Side-chain changes in a minibinder for a tyrosine recombinase domain

An arginine on an exposed strand was the most distinctive residue of the site, meeting both aromatic and acidic side chains of the binder. It belonged to the target, a Tyr recombinase domain-containing protein from Eubacteriales. All structures and outcomes described here came from computational prediction, and none was measured in a laboratory.

Target sequence: MKLPNGYGSVTKLSGNRRKPYLARVTLGWITDEQTGKTVQNRVPLGTFKTKKEALQALAEYGANPYDIQNAAMTLAELYDKWTAAYFPTLESESSCRTIKSAWSYCHAIAGMRVKDLRARHIKGIMEDGYIIPSRGANKGEKVLASAGTKSRIKSMFNLMLDYALEYELVDKNYSRTFELSDDIIKEKEEAKRGHIIFQDSEMQTLWENVGKIRFVDWVLIQCYMGWRPQELAILELEDVHLEERYIVGGMKTQAGRHRMVPIHPKIFDLVKKNYDYALELGSHRLFNDPDSPKGGMAITYDKYAGRFDKVITALKLRDDHRPHDPRMTFITMAKKAEVDEYTIKKLVGHRITDITEAAYTDRDLEWLRAELEKIP

Starting design, a minibinder of 68 residues: MSIRELSRSERFSYVQIANRFFDEVERVEADPEALRRIIRRYIRRLRRSGNNRVRRVFRRLVRELFGD

A model of the two together, with the target as the first chain:
């Protein structure tokens, strides 16, 4: 039976239960991408002791079993209804966090009635919306939306107001009546250009100073293996296979977690030196900062970023380098050496969406090594 | 395990099965053990079909709503 979106129901379950009233709400449709078949998403809100409590839960959720007219609905209430329907359709926690982050800038208009929302309010919150972080370098300070965050705020409103349009809460999706300004687009593009590879002269300078300047070896290892700086920082000693010349690593919550990356011959001795040092310390980590408060063991991403900056400064390299640049350098070197594009994706932990390419073989290590060693 | 960890194909299967389960549960009359029998039947069906990830999410939902 097809039900309207937002339709709420209360049913008394049999069996002398403590909470016999089941409340369900209809939250739209899910499509099987393989078959094109659809099914209505009917979500249980909960079980309740009384019918009144179940009906109250439906009303608080914004469901209407008989009539959805809500001239007083606020933007915050719309956001809660929309995300309750939308978040279950998303594949990753990261996608949900992106929307929650964008929403966090919008508190100034959250109490506004949805029917009163116009393009000028969305533009205004993009420019003036802020957060007050609870941790980090900007703790306790107002932080305005970056160009990337302004874009994500607009994208969130596009989707949320499409939902509102379906429910006739608005006559028009005002977020879709304007485009991002040229200034926002320019600023986004300039921020993207912050990934700058190490040029050949800079690579030569790194090699000339390995063993002379602390942490240069870590940067070089990152350049020849392609680790994200966060991944580099957490590499476990037990996952380093010196005889087979590879390391297992990756971020737990991202594509490419627990991936094998061969150790390039040029940096093998650098890896071995760090491995032997970690054994001497009794550390479980491959990379150990002598200044770590944990007895000189391990390093955090924030500390590595600081160490990276000191290497850049000490070697008088381009001062706008960032800790991700060695990974981009790896990708560039691999492309110049004509490493297979699929292999590059596997080595750097990029998502692989082709079913045929997702099929793994037990020969992957030897193939990955042969391809990686094309890099001079 | 949460519903967010399911693939899109798995989520489609979960929603389809959950809809059938709750529709059946809502039709059950005057039998104190009927809910338990329905729960066991749906768990067994999911086990036989090899839908282990969907089965774990479904079992969690049932536990949260009806308690053990």
């Amino acid at each position: 039976m097809k039900l309207p979106n937002g339709y709420g129901s209360v049913t008394k379950l049999s069996g002398n239960r403590r909470k016999p009233y089941l409340a369900r709400v209809t939250l739209g449709w899910i499509t099987d991408e393989q078959t094109g078949k659809t099914v209505q998403n009917r979500v249980p809100l909960g079980t309740f002791k009384t019918k009144k409590e179940a009906l109250q839960a439906l009303a608080e959720y914004g469901a209407n079993p008989y009539d959805i007219q809500n001239a007083a609905m606020t933007l915050a209430e719309l956001y809660d209804k929309w995300t309750a329907a939308y978040f279950p359709t998303l594949e990753s926690e990261s996608s949900c966090r992106t929307i929650k982050s964008a929403w966090s800038y919008c508190h100034a208009i959250a109490g506004m009635r949805v029917k009163d929302l116009r393009a000028r309010h969305i533009k205004g919150i993009m420019e003036d919306g802020y957060i007050i972080p609870s941790r980090g370098a900007n703790k306790g300070e107002k932080v305005l939306a970056s160009a990337g965050t302004k874009s994500r705020i607009k994208s969130m409103f596009n989707l949320m107001l499409d939902y509102a349009l379906e429910y006739e809460l608005v006559d028009k999706n005002y977020s879709r009546t304007f485009e991002l300004s040229d200034d926002i687009i320019k600023e986004k593009e300039e921020a993207k250009r912050g990934h700058i590879i190490f040029q050949d002269s800079e690579m030569q300078t790194l090699w000339e100073n390995v063993g002379k300047i602390r942490f240069v070896d870590w940067v070089l290892i990152q350049c020849y293996m392609g680790w994200r700086p966060q991944e580099l920082a957490i590499l476990e000693l037990e996952d380093v296979h010196l005889e087979e010349r590879y390391i297992v690593g990756g971020m737990k919550t991202q594509a490419g977690r627990h991936r094998m990356v061969p150790i390039h011959p040029k940096i093998f001795d650098l890896v071995k030196k760090n491995y032997d040092y970690a054994l001497e310390l009794g550390s479980h980590r491959l990379f150990n900062d002598p200044d770590s408060p944990k007895g000189g063991m391990a390093i955090t991403y924030d500390k590595y970023a600081g160490r990276f900056d000191k290497v850049i400064t000490a070697l008088k390299l381009r001062d706008d380098h960032r800790p991700h640049d060695p990974r981009m350098t790896f990708i560039t070197m691999a492309k110049k050496a004509e490493v297979d594009e699929y292999t590059i994706k596997k080595l750097v932990g990029h998502r692989i969406t082709d079913i045929t390419e997702a099929a793994y073989t037990d020969r992957d290590l030897e193939w990955l090594r042969a391809e990686l060693e094309k890099i001079p | 395990m949460s519903i967010r960890e399911l693939s899109r194909s798995e989520r489609f299967s979960y929603v389809q099965i959950a809809n059938r389960f709750f529709d059946e549960v809502e039709r059950v009359e005057a039998d104190p053990e009927a809910l338990r029998r329905i729960i066991r039947r749906y768990i067994r069906r999911l086990r036989r079909s090899g839908n282990n990830r969907v089965r774990r999410v479904f079992r969690r939902l049932v536990r949260e709503l009806f308690g053990d």

That arginine, target Arg24, lay against the binder's Phe22 and formed salt bridges with its Asp23 and Glu26. These residues belonged to the binder's first helix, which ran across the target's strands, while the end of the third helix rested near target Pro44 and Thr47. Each trial was made on the best design so far and compared with it.

The first trial swapped serine 2 to threonine and glutamate 29 to glutamine, and the modelled interaction became much weaker. Both binder residues lay in loops, where Ser2 had made no steady contact and Glu29 had only grazed target Ser14. The variant could not be placed reliably on the target. Such marginal contacts did not explain the loss, and neither swap could be blamed individually.

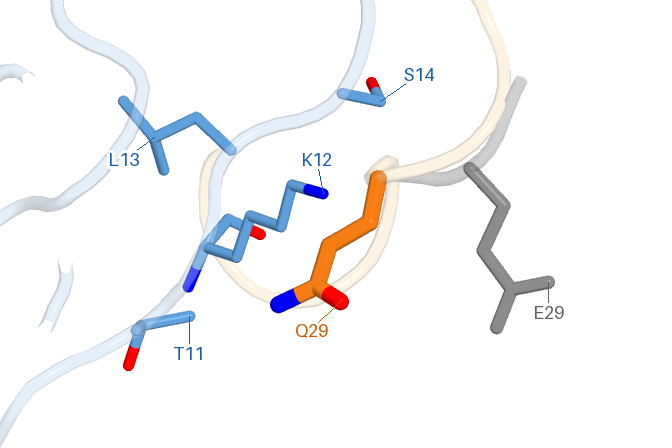
Glutamate 29 to glutamine near target Lys12, Leu13 and Ser14, with the old side chain in gray, the new one in orange and target residues in blue. Each close-up shows one of several predicted models, with close polar atoms joined by dashes; the text goes by what most predictions agree on, which may be fewer bonds.

The second trial changed arginine 11 to glycine, which greatly weakened the modelled interaction. From the first helix, Arg11 had rested against target Ile30, a contact suited to the hydrocarbon stretch of its side chain. No dependable pose emerged with glycine, which probably both uncovered the isoleucine and loosened the helix.

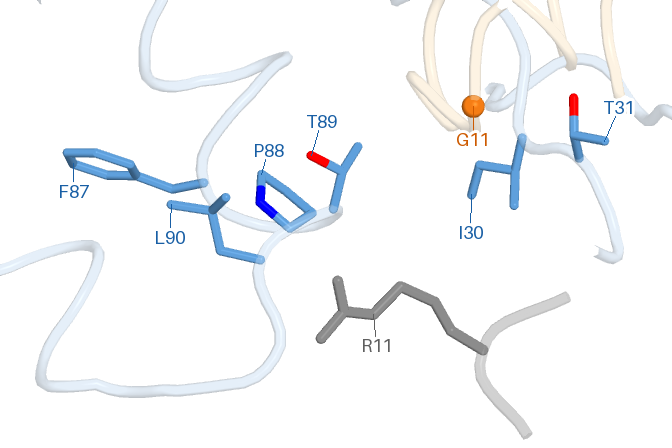
Arginine 11 to glycine, shown with target Ile30 and Thr31.

In the third trial, arginine 11 to tryptophan was combined with valine 15 to isoleucine, and the modelled interaction was again far weaker. Val15, one helical turn beyond Arg11, had shared target Ile30 with it and also touched target Val39 and Asn41. The complex was too uncertain to show new contacts. A rigid ring and a larger branched side chain may have crowded this patch, although their effects could not be separated.

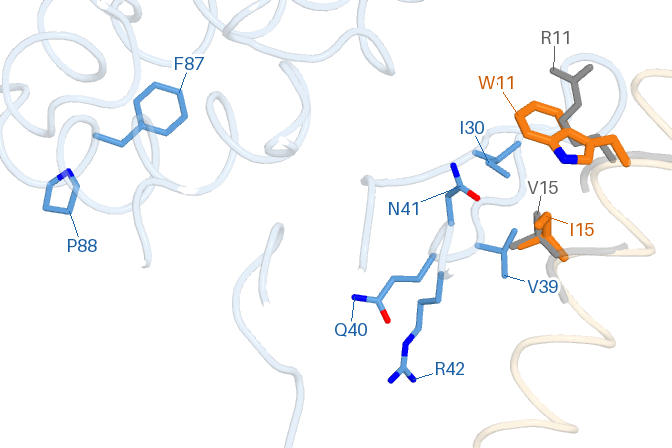
Arginine 11 to tryptophan and valine 15 to isoleucine, with target Ile30, Val39 and Asn41.

The fourth trial, valine 15 to alanine, produced a large drop in the strength of the modelled interaction and left no reliable pose. Alanine generally suits a helix, so the likelier cause was lost packing: its methyl group could hardly fill the space that valine had occupied among target Ile30, Val39 and Asn41.

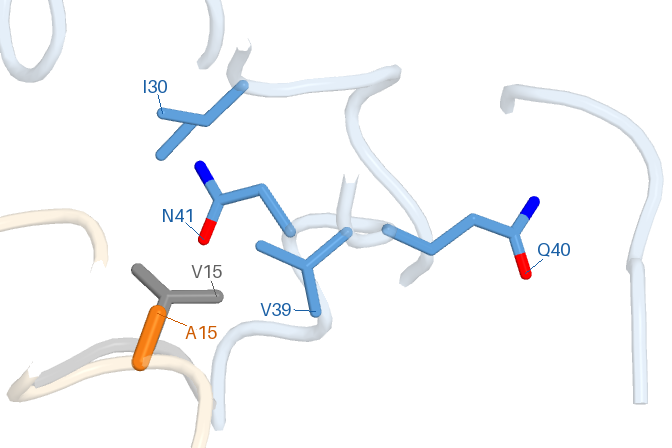
Valine 15 to alanine beside target Ile30, Val39, Gln40 and Asn41.

Glutamate 26 to arginine and leucine 65 to phenylalanine made up the fifth trial, in which the modelled interaction weakened sharply. Glu26, in the first helix, had hydrogen-bonded to target Thr11 and paired with target Arg24. Leu65, in the third, had lain across target Pro44, Gly46 and Thr47. The variant found no convincing placement. Repulsion between the arginines, a poor fit for the ring, or both could have been responsible.

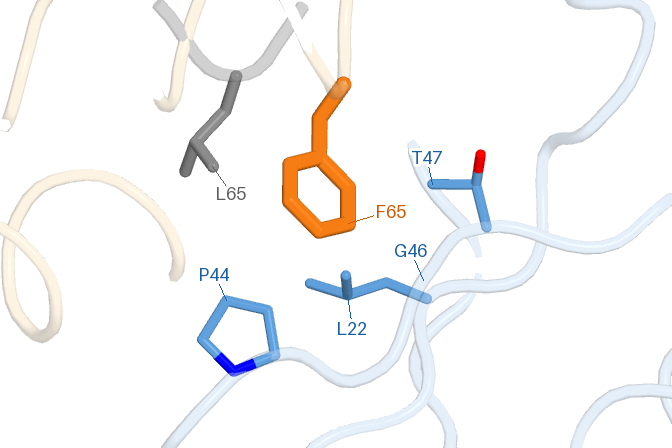
Leucine 65 to phenylalanine, with target Leu22, Pro44, Gly46 and Thr47.

The sixth trial swapped leucine 65 to isoleucine, and the modelled interaction grew stronger. Isoleucine kept the packing on target Pro44 and Gly46 and the backbone hydrogen bond to target Thr47, though it no longer packed against that threonine. Elsewhere, binder Asn19 gained a hydrogen bond to the backbone of target Arg42, and the backbone of binder Ala30 bonded to target Ser14 and Arg17, while binder Phe66 stopped packing on Arg17. Branching closer to the main chain may have let the binder settle more favorably. Ile65 was carried forward.

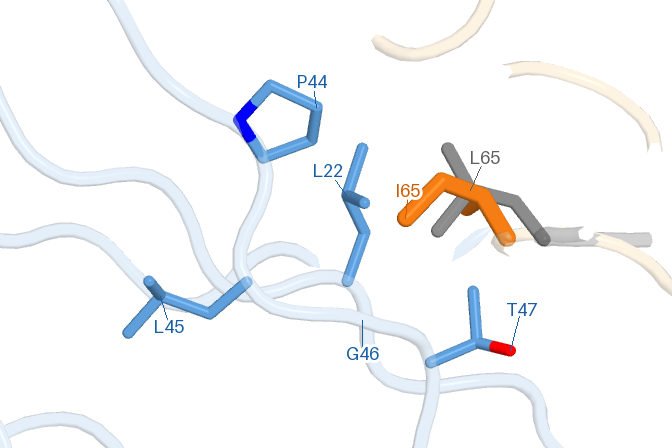
Leucine 65 to isoleucine, with target Pro44, Leu45, Gly46 and Thr47.

With alanine 30 to asparagine, the seventh trial gave a weaker modelled interaction. The backbone of this loop residue kept its hydrogen bond to target Ser14 but lost the one to target Arg17. Binder Asp31 and Leu35 gained contacts with Ser14, and Ile65 with target Leu22. However, the first helix lost Val15's packing on target Asn41, Asn19's bond to target Arg42 and Asp23's salt bridge to target Arg24. The larger residue appeared to have rearranged the loop at the helix's expense.

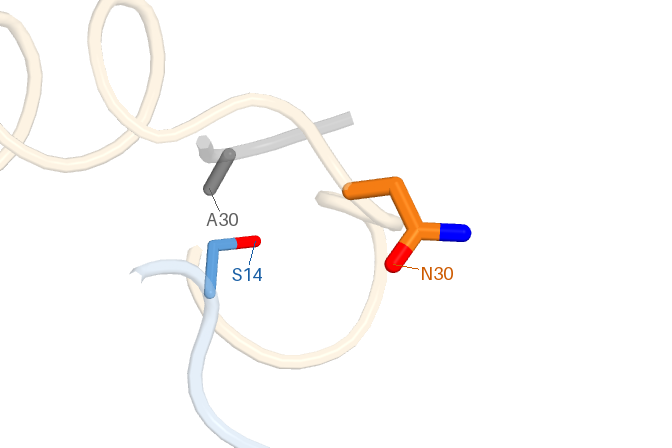
Alanine 30 to asparagine next to target Ser14.

The eighth trial made the swap of serine 2 to threonine alone, and the modelled interaction was much weaker. Ser2, near the binder's amino terminus, had no steady partner on the target, so the contacts did not explain why the pose became unreliable. The result suggested that this swap could have been enough to cause the first trial's loss.

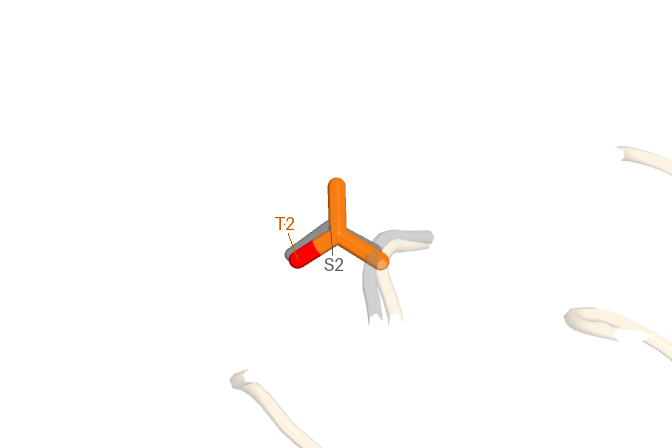
Serine 2 to threonine, with no target residue close enough to be drawn.

A far weaker modelled interaction followed the ninth trial, leucine 35 to valine. Leu35, in the second helix, had only brushed target Arg17, and the variant had no trustworthy pose. That light contact explained little. Valine is shorter and less suited to helices, so the effect may have arisen within the binder's own fold.

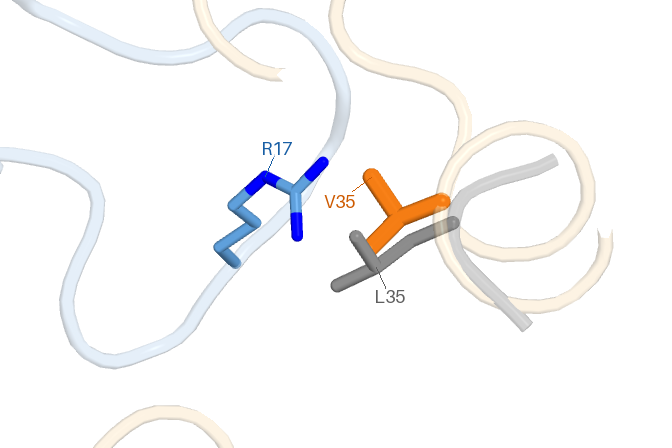
Leucine 35 to valine near target Arg17.

The tenth trial paired phenylalanine 12 to tyrosine with alanine 30 to arginine, and the modelled interaction lost much of its strength. Phe12, in the first helix, had nestled among target Ile30, Thr31, Asp32, Lys37, Thr38 and Val39, while binder Ala30 had bonded through its backbone to target Ser14 and Arg17. No secure placement was found. The added hydroxyl may have been hard to accommodate, or arginine may have disturbed the loop as asparagine seemed to.

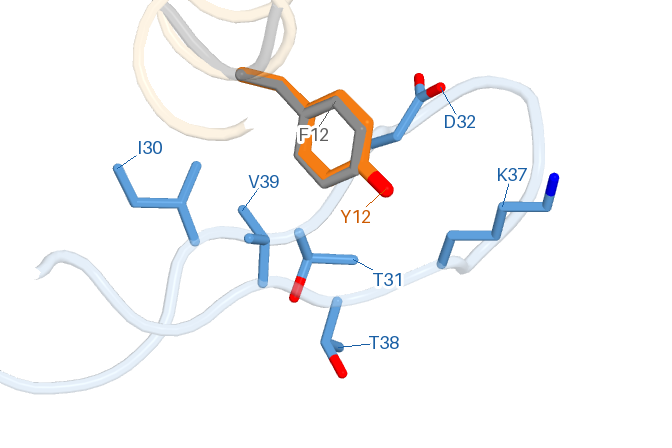
Phenylalanine 12 to tyrosine, with target Ile30, Thr31, Asp32, Lys37, Thr38 and Val39.

In the eleventh trial, glutamate 26 to valine and proline 32 to leucine together made the modelled interaction far weaker. Binder Pro32, in the second helix, had lain at the fringe of target Asn16 and Arg17. Binder Glu26 had touched target Leu22 as well as bonding to Thr11 and Arg24. The new pose was unreliable. Valine, like arginine earlier, could not supply the salt bridge, but losing the rigid proline might also have mattered.

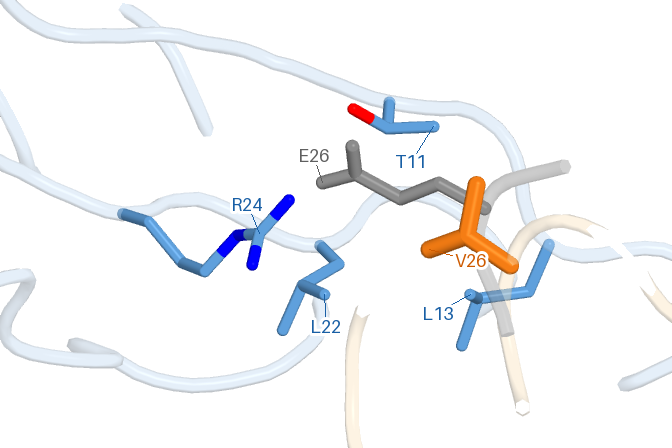
Glutamate 26 to valine, with target Thr11, Leu13, Leu22 and Arg24.

The twelfth trial combined glutamate 5 to methionine with leucine 61 to valine, and the modelled interaction strengthened. Binder position 5, in a loop, made no steady contact before or after. In the third helix, Leu61 had pressed against target Pro44, which valine only skimmed. The backbone of binder Val28 gained a hydrogen bond to target Ser14, while binder Asn19 lost its bond to target Arg42. These changes did not clearly explain the gain or show which swap produced it, and both were carried forward.

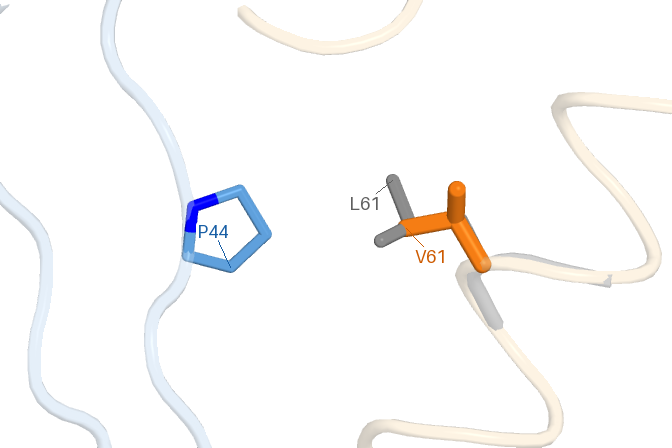
Leucine 61 to valine beside target Pro44.

The thirteenth trial changed glutamate 29 to glutamine alone and yielded a stronger modelled interaction. Glutamate had scarcely reached target Ser14 and Gly15. Glutamine hydrogen-bonded to the backbone of target Lys12, and its own backbone bonded to target Ser14. Its amide can donate a hydrogen bond to a carbonyl, as a charged carboxylate cannot, which plausibly explained the gain. The pose shifted: binder Asn19 regained target Arg42, and binder Asp31 engaged target Ser14 and Arg17, while hydrogen bonds from binder Glu26 to target Thr11 and binder Val28 to target Ser14 disappeared. Gln29 was kept.

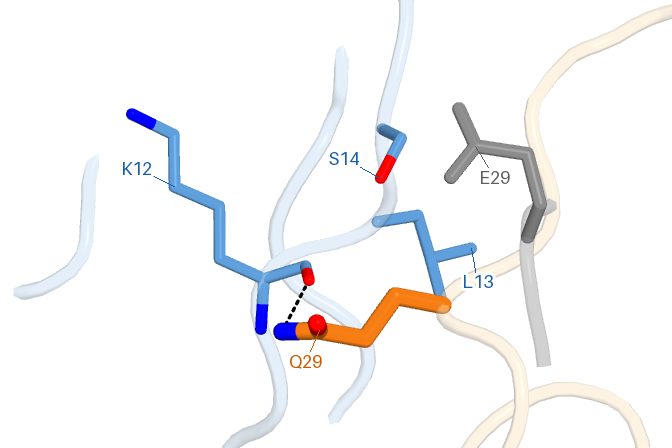
Glutamate 29 to glutamine, with target Lys12, Leu13 and Ser14.

This design was the best overall. It differed from the start by Met5, Gln29, Val61 and Ile65, and its modelled interaction was far stronger, with a confidently predicted interface.

Final design: MSIRMLSRSERFSYVQIANRFFDEVERVQADPEALRRIIRRYIRRLRRSGNNRVRRVFRRVVREIFGD

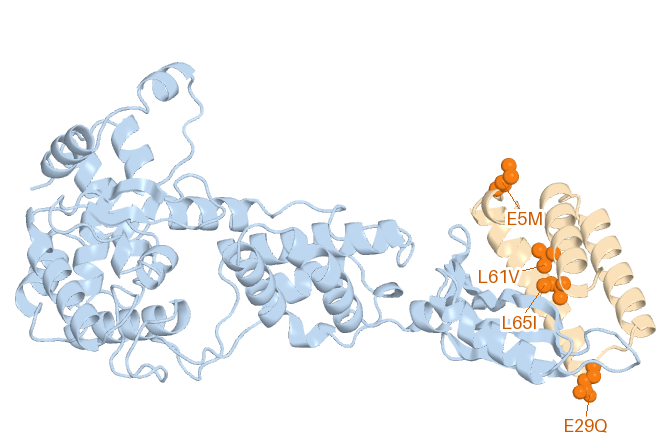
The whole final complex, with the target in pale blue, the binder in pale orange and the side chains that differ from the start as orange spheres.

For this target, the predictions favored a first helix that covered target Ile30 and Val39 with the binder's Arg11, Phe12 and Val15, and met target Arg24 with an aromatic ring at position 22 and acids at 23 and 26. Amides at binder positions 19 and 29 suited the target's exposed backbone. A small residue at 30 suited the loop beside target Ser14 and Arg17, and isoleucine at 65 fitted over target Pro44 and Gly46. The predictions argued against shrinking binder position 11 or 15, enlarging 30, or introducing Thr2 or Val35, despite how little those last positions touched the target. Replacing binder Phe12 or Glu26 also looked unfavorable, although those swaps were tested only alongside others.